# Editing a minibinder against a DUF4890 domain-containing protein

Our target was a DUF4890 domain-containing protein from Bacteroidales.

Target sequence: MKSTFRILLFIMTITFCGVNAYAQKDNRQRMTREQLAETQAKYITKEMAMDDVTAEKFIKTFCQFQKDVWALGPRPKRDSSNRSEAEAEQALEERFSHSQKILNLRKKYYIEYSKFLTPKQIEQVYKLEKEIMDRLYYRSQKRKNHQK

Starting binder: DLDNITISELAELMAEVLSEEEILEEMATVYESDQAIMPGLFSPVSVRFLRNLLNGEDTSLTDEEEEEMAKPV

In silico complex, binder last:
Amino acid sequence: MKSTFRILLFIMTITFCGVNAYAQKDNRQRMTREQLAETQAKYITKEMAMDDVTAEKFIKTFCQFQKDVWALGPRPKRDSSNRSEAEAEQALEERFSHSQKILNLRKKYYIEYSKFLTPKQIEQVYKLEKEIMDRLYYRSQKRKNHQK
Amino acid sequence: DLDNITISELAELMAEVLSEEEILEEMATVYESDQAIMPGLFSPVSVRFLRNLLNGEDTSLTDEEEEEMAKPV
Repeated sequence: MKSTFRILLFIMTITFCGVNAYAQKDNRQRMTREQLAETQAKYITKEMAMDDVTAEKFIKTFCQFQKDVWALGPRPKRDSSNRSEAEAEQALEERFSHSQKILNLRKKYYIEYSKFLTPKQIEQVYKLEKEIMDRLYYRSQKRKNHQK
Repeated sequence: DLDNITISELAELMAEVLSEEEILEEMATVYESDQAIMPGLFSPVSVRFLRNLLNGEDTSLTDEEEEEMAKPV
């Protein structure tokens, strides 16, 4: 528990501190989120047996999708029990807006993938994305149970 | 190495790199697409509708197209 919290604090500190010379050393041991997205994309291209040309297009497109999602920021927090009616309305509107933006990005990138993939291939891409997340979720729950 | 990564190794790597909050956020992004919240999400009609919406173009649907988008998965 404390080790996981220290890792999260470390990442947040790096994000806020910027690029000071004294902090540069911490980045050498950590894969960037962009490099991780590229690794995930490469896994998908291998599982689908994409040829080299298609794989290159997919990796670039998938990584750009991830960057666009990150630029939206995190989903608004769902609840505050002591809000005014106006604050509750605003929170609902922000939640709806964020979900709509995610959906719009998904459909935008469906169009981008369709330039070099068939609809069934794109369905397989989404299936593999889900399988990766399922595996990650299962692994995360396994670690949480061991901490207890 | 990373070019031949298994799904188990990929999940371990993601767990090392991503915070718990980042993991949950990425999962939400993936699972929203997997749910049948918008019937026809992956249909040609849905793709054209969203492309036109994003480009500020005409998003009118015929009665048949509206019915297609409303179908349950």

Every structure and every shift in binding here was computed, and none was checked by measurement.

## 1. L18F + A70L

With L18F + A70L applied, binding was predicted to weaken relative to the starting design, our current lead. In a binder loop, Phe18 rested against the target's Arg33 and Leu36, as leucine had. Leu70, in helix 4, newly reached target Arg135 and Tyr138. This variant alone could not separate the edits' effects.

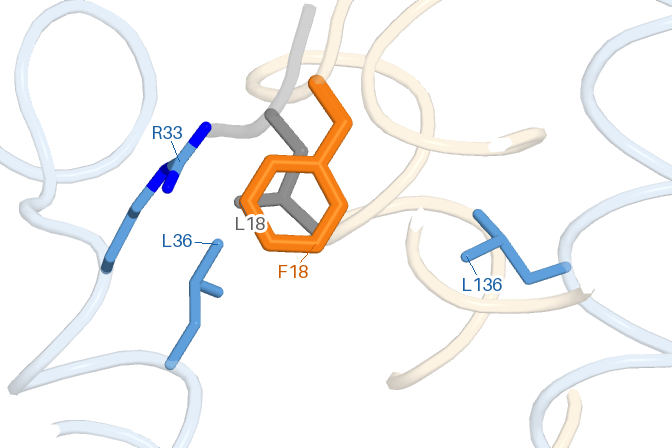
L18F beside target Arg33, Leu36 and Leu136, with the old side chain gray, the new one orange and target residues blue. The close-ups each come from a single predicted structure, whose polar contacts are dashed; only those that persist from model to model count as bonds in the text.

## 2. A70L

Following A70L alone, the binder was expected to bind about as strongly as before, so the edit was not kept. Alanine had made no lasting contact, while leucine met target Asp134, Arg135 and Tyr138 without evident benefit. That pointed to L18F as the likely problem in the previous variant.

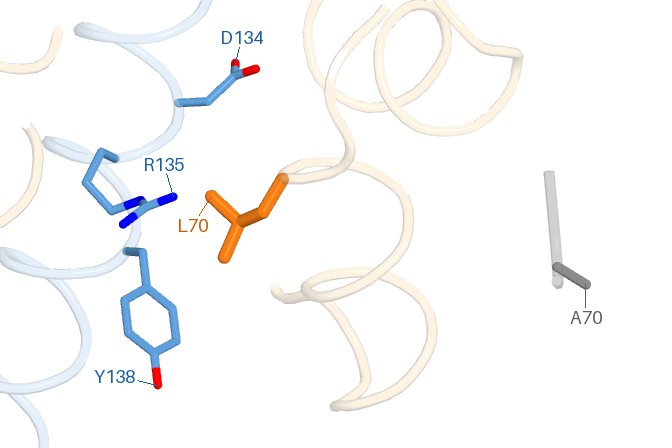
A70L near target Asp134, Arg135 and Tyr138, with the old binder overlaid on the new pose.

## 3. L10Y

The predicted affinity of the L10Y variant came out behind the current lead. Leu10, in helix 1, had nestled among target Gln40, Tyr43 and Ile132. Tyrosine hydrogen-bonded to the target's Gln40 and Leu36 backbone but lost Tyr43, while binder Met14 lost Ile132. Perhaps the new bonds could not repay the disturbed packing.

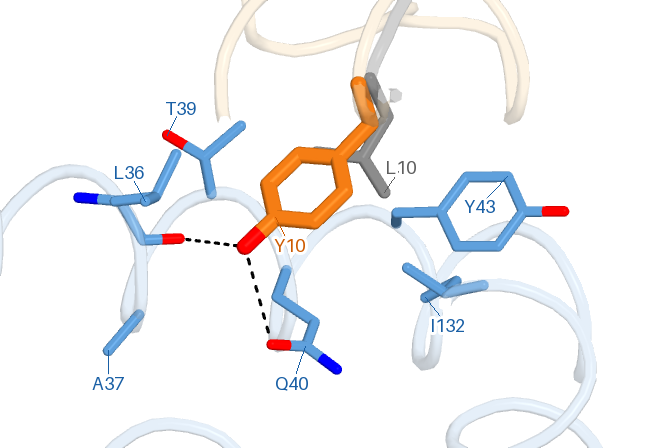
L10Y among target Leu36, Thr39, Gln40, Tyr43 and Ile132.

## 4. L18V

L18V seemed to hurt predicted binding badly. Leucine had leaned on target Arg33 and Leu36, but the valine variant gave no reliable bound structure to inspect. With bulkier phenylalanine also suspect, this position appeared to favor leucine's particular reach and shape.

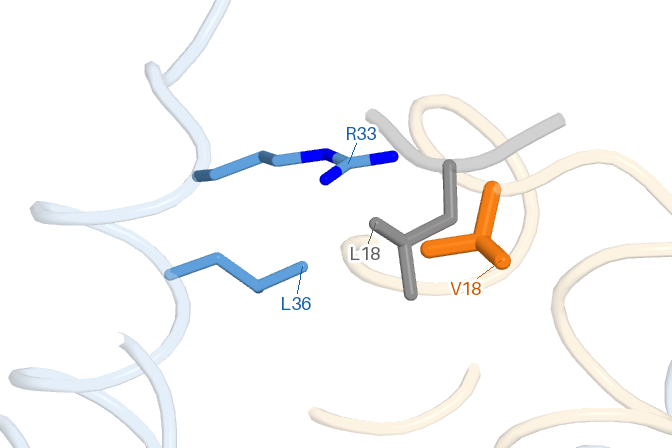
L18V with target Arg33 and Leu36.

## 5. I7F + E26K

I7F + E26K rendered the modelled binder far less potent at binding, and its placement became uncertain. Ile7 had fitted among target Tyr43, Glu131, Ile132 and Arg135, and Glu26 had formed a salt bridge with target Arg33. Crowding by the ring, repulsion from the lysine, or both could have been responsible.

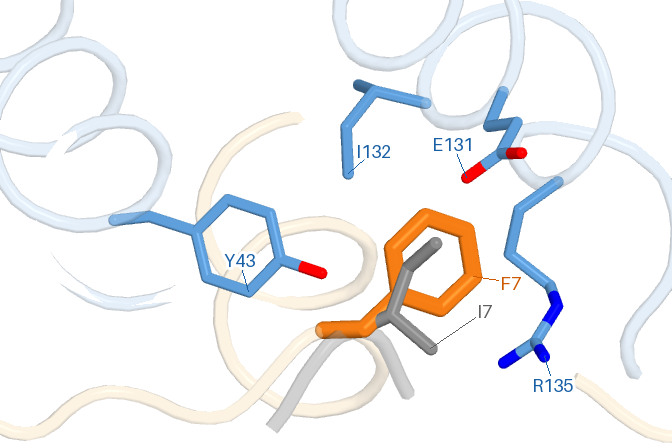
I7F with target Tyr43, Glu131, Ile132 and Arg135.

## 6. V17I + Y31F

Following V17I + Y31F, the computed complex showed severely impaired binding. Binder position 17, in helix 1, kept target Leu36 but traded Met31 for Thr32. In helix 2, Tyr31 had lain against target Lys130 and Met133 and hydrogen-bonded to Asp134; phenylalanine, lacking the hydroxyl, kept only Lys130. Binder Glu12 also lost its salt bridge to target Arg139. Neither edit could be blamed alone.

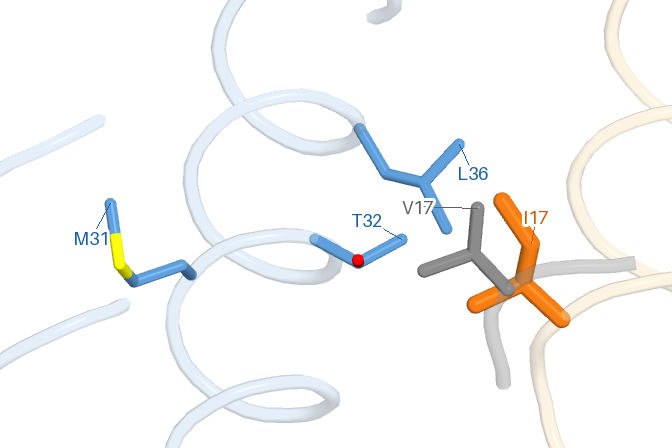
V17I beside target Met31, Thr32 and Leu36.

## 7. Y31M

When Y31M was applied, the hold on the target was predicted to weaken. Methionine kept none of tyrosine's contacts with target Lys130, Met133 and Asp134, and the binder shifted. A flexible chain apparently could not replace a rigid ring tipped with a hydrogen-bond donor.

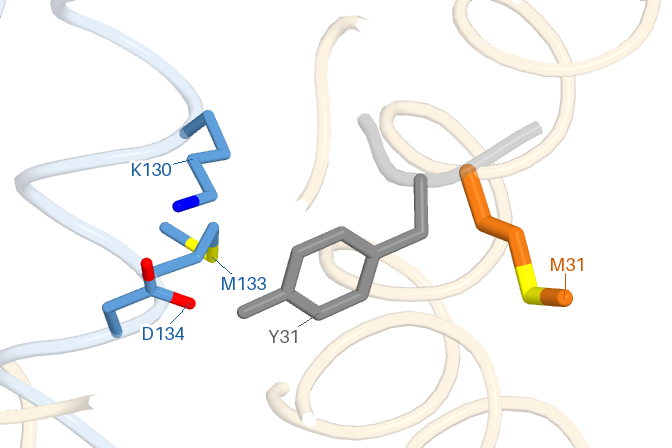
Y31M with target Lys130, Met133 and Asp134.

## 8. L10N + T29Y

Following L10N + T29Y, the binder was expected to bind far more weakly, and no dependable pose emerged. Asparagine put a polar group where Leu10 had packed against target Tyr43 and Ile132. Thr29, in helix 2, had only grazed target Val69, Ile102 and Arg106, yet tyrosine may have been too large there. Either explanation remained a guess.

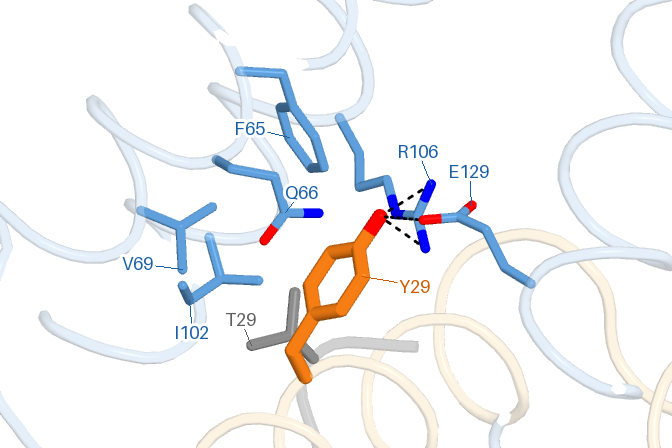
T29Y with target residues including Val69, Ile102 and Arg106.

## 9. E25Y + M38E

The computed affinity of E25Y + M38E fell far behind the current lead. Glu25, in helix 2, had touched target Pro74 and Arg75, hydrogen-bonding to the latter's backbone. Tyrosine instead engaged target Val69 and His98 in a shifted pose, and binder Tyr31 lost its bond to target Asp134. Loop position 38 made no stable contact before or after, leaving its role unclear.

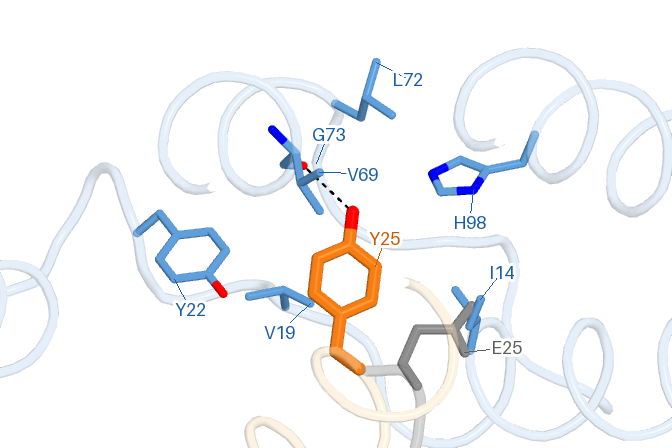
E25Y near target Val69, Leu72, Gly73 and His98.

## 10. A28Q + V30Y

A28Q + V30Y appeared to hurt modelled binding. Both helix 2 positions kept their target partners: Arg75 for position 28, and Glu129, Lys130 and Met133 for position 30. However, binder Glu25 let go of target Arg75, and binder Met14 of target Met133. The larger side chains may have displaced their neighbors.

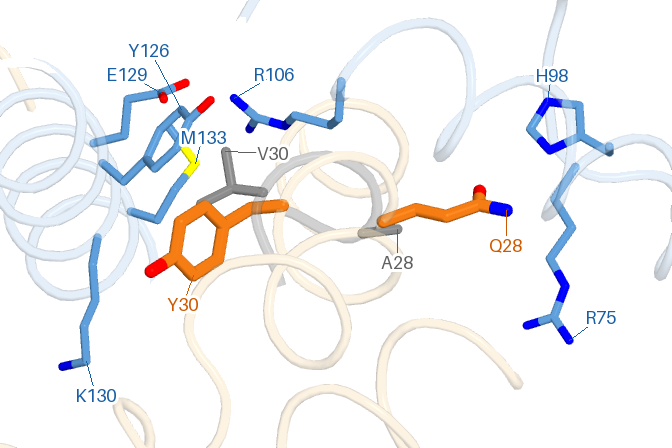
A28Q + V30Y with target Arg75, Glu129, Lys130 and Met133.

## 11. I7R

I7R left the binder less potent in predicted binding. Arginine preserved isoleucine's contacts with target Tyr43, Glu131, Ile132 and Arg135, even adding a salt bridge to Glu131. Further along helix 1, though, some packing against target Met31 and Ile132 disappeared. A compact hydrophobic side chain probably seated this helix better.

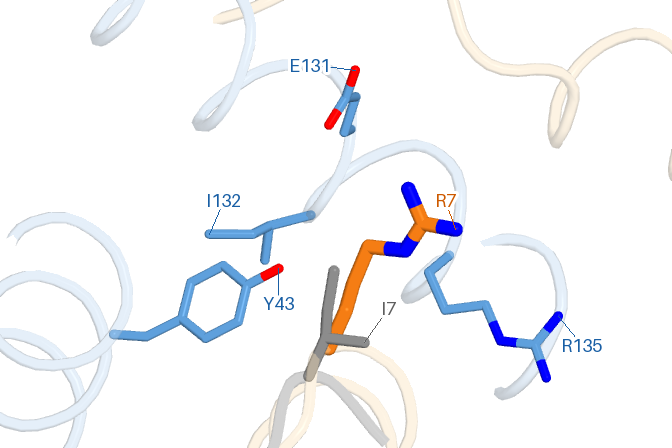
I7R among target Tyr43, Glu131, Ile132 and Arg135.

## 12. I5V + S19Y

After I5V + S19Y, the modelled complex showed greatly impaired binding. Both edits lay in binder loops, where Ile5 had covered target Thr39 and Tyr43 and Ser19 had lacked a steady partner. The variant could not be placed with confidence, so contacts could not explain the loss.

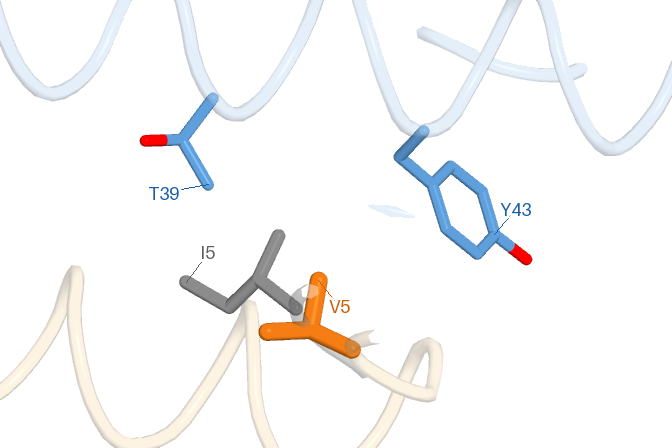
I5V with target Thr39 and Tyr43.

## 13. A15V + E66L

With A15V + E66L applied, binding was predicted to strengthen greatly, and this variant became the current lead. In helix 1, Ala15 had merely brushed target Leu136, whereas valine packed against Arg139, Ser140 and Arg143. Next door, binder Glu16 gained a salt bridge to Arg143.

In helix 4, Glu66 had held no steady contact, but leucine settled against target Tyr137, Tyr138 and Gln141. Aromatic rings and the carbon stems of arginines offer nonpolar surface, so both edits plausibly helped by burying more of this target helix. Neither was tested alone.

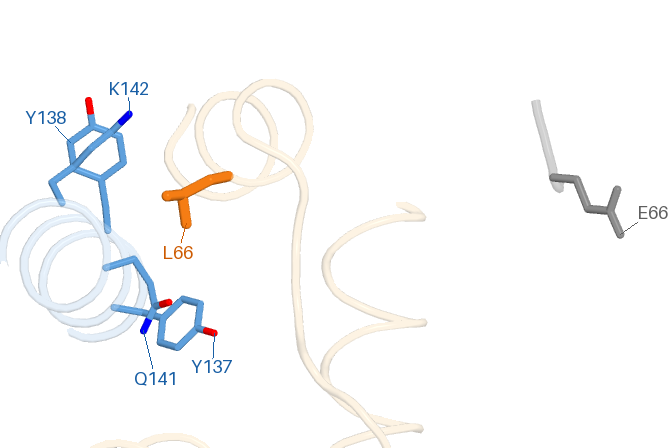
E66L near target Tyr137, Tyr138, Gln141 and Lys142, with the old binder overlaid on the new pose.

## 14. M27Y

Following M27Y, the binder was expected to bind much more weakly than the new current lead. Tyrosine, in helix 2, kept methionine's contacts with target Met133 and Tyr137 and added a hydrogen bond to Asp134. But binder Tyr31 lost its own bond to that aspartate, suggesting that the tyrosines competed for it.

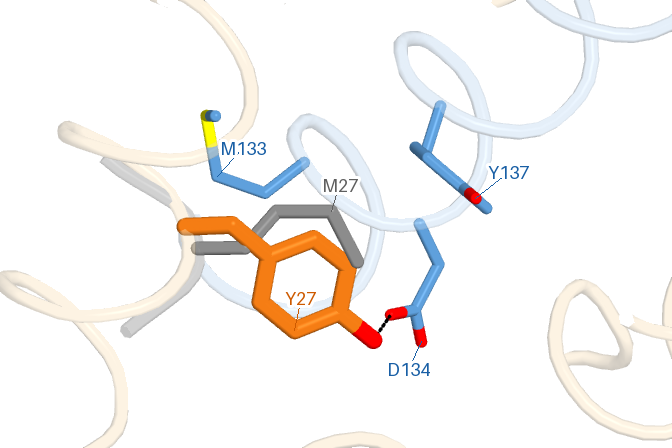
M27Y beside target Met133, Asp134 and Tyr137.

## 15. S8T + E26A

The predicted affinity of S8T + E26A came out about even with the current lead, which stayed in place. Threonine, also bearing a hydroxyl, preserved serine's hydrogen bond to target Arg135. Ala26 gave up the salt bridge to target Arg33 and only skimmed Met133. That bridge seemed dispensable, at least alongside S8T.

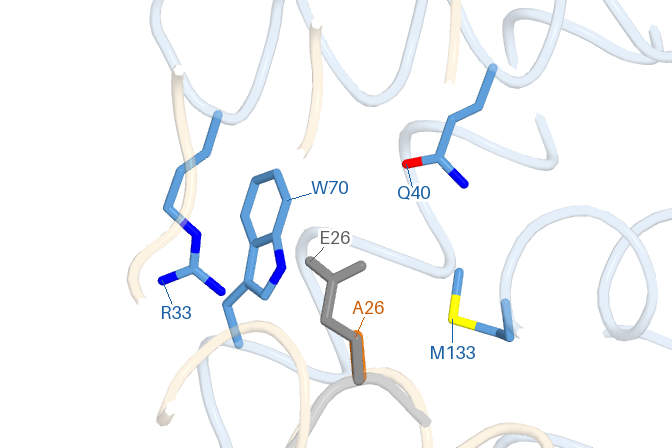
E26A with target Arg33, Gln40, Trp70 and Met133.

## 16. D34L

D34L made the binder more potent in computed binding, and the edit was kept. Asp34, in helix 2, had sat near the similarly negative target Glu129. Leucine removed that charge and packed against target Arg106 and Tyr126, so reduced repulsion and added burial probably both contributed. Binder Ile37 also reached Arg106, and binder Asp63 gained a salt bridge to target Lys142.

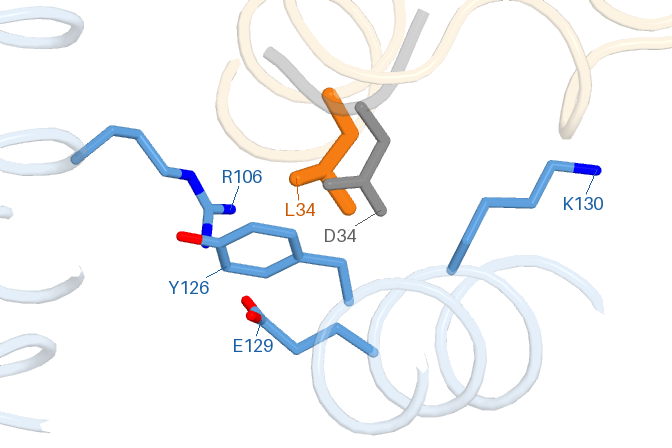
D34L among target Arg106, Tyr126, Glu129 and Lys130.

## What the target asked of a binder

The best design overall carried A15V + D34L + E66L and was predicted to bind far better than the start.

Final binder: DLDNITISELAELMVEVLSEEEILEEMATVYESLQAIMPGLFSPVSVRFLRNLLNGEDTSLTDEELEEMAKPV

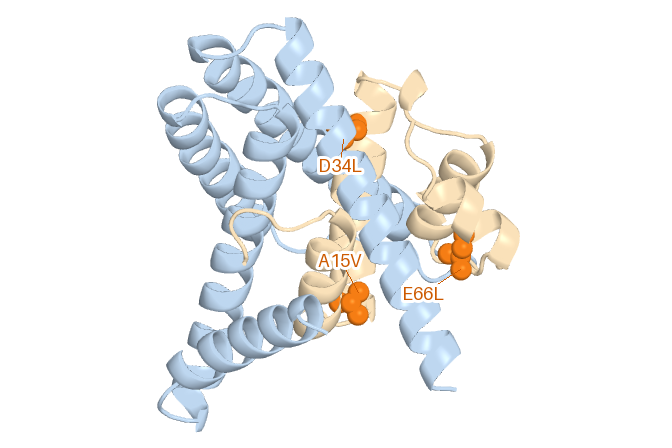
The final complex, with the target pale blue, the binder pale orange and the side chains changed by A15V + D34L + E66L as orange spheres.

So what should we take away? The predictions favored aliphatic side chains at binder positions 7, 10 and 18, facing the target surface around Leu36, Tyr43 and Ile132. In helix 2, they favored Met27 and Tyr31 over target Met133, with the tyrosine bonded to Asp134. Gains came with modest hydrophobic residues at underused positions: Val15 and Leu66 together along the target helix spanning Tyr137 to Arg143, and Leu34 replacing an acid near target Glu129.

The predictions disfavored introducing aromatic rings at established contacts, though many such edits came paired with others. They also disfavored shortening Leu18 or replacing Tyr31. And as L10Y, I7R and M27Y suggested, a new hydrogen bond or salt bridge was a poor bargain when it cost existing contacts nearby.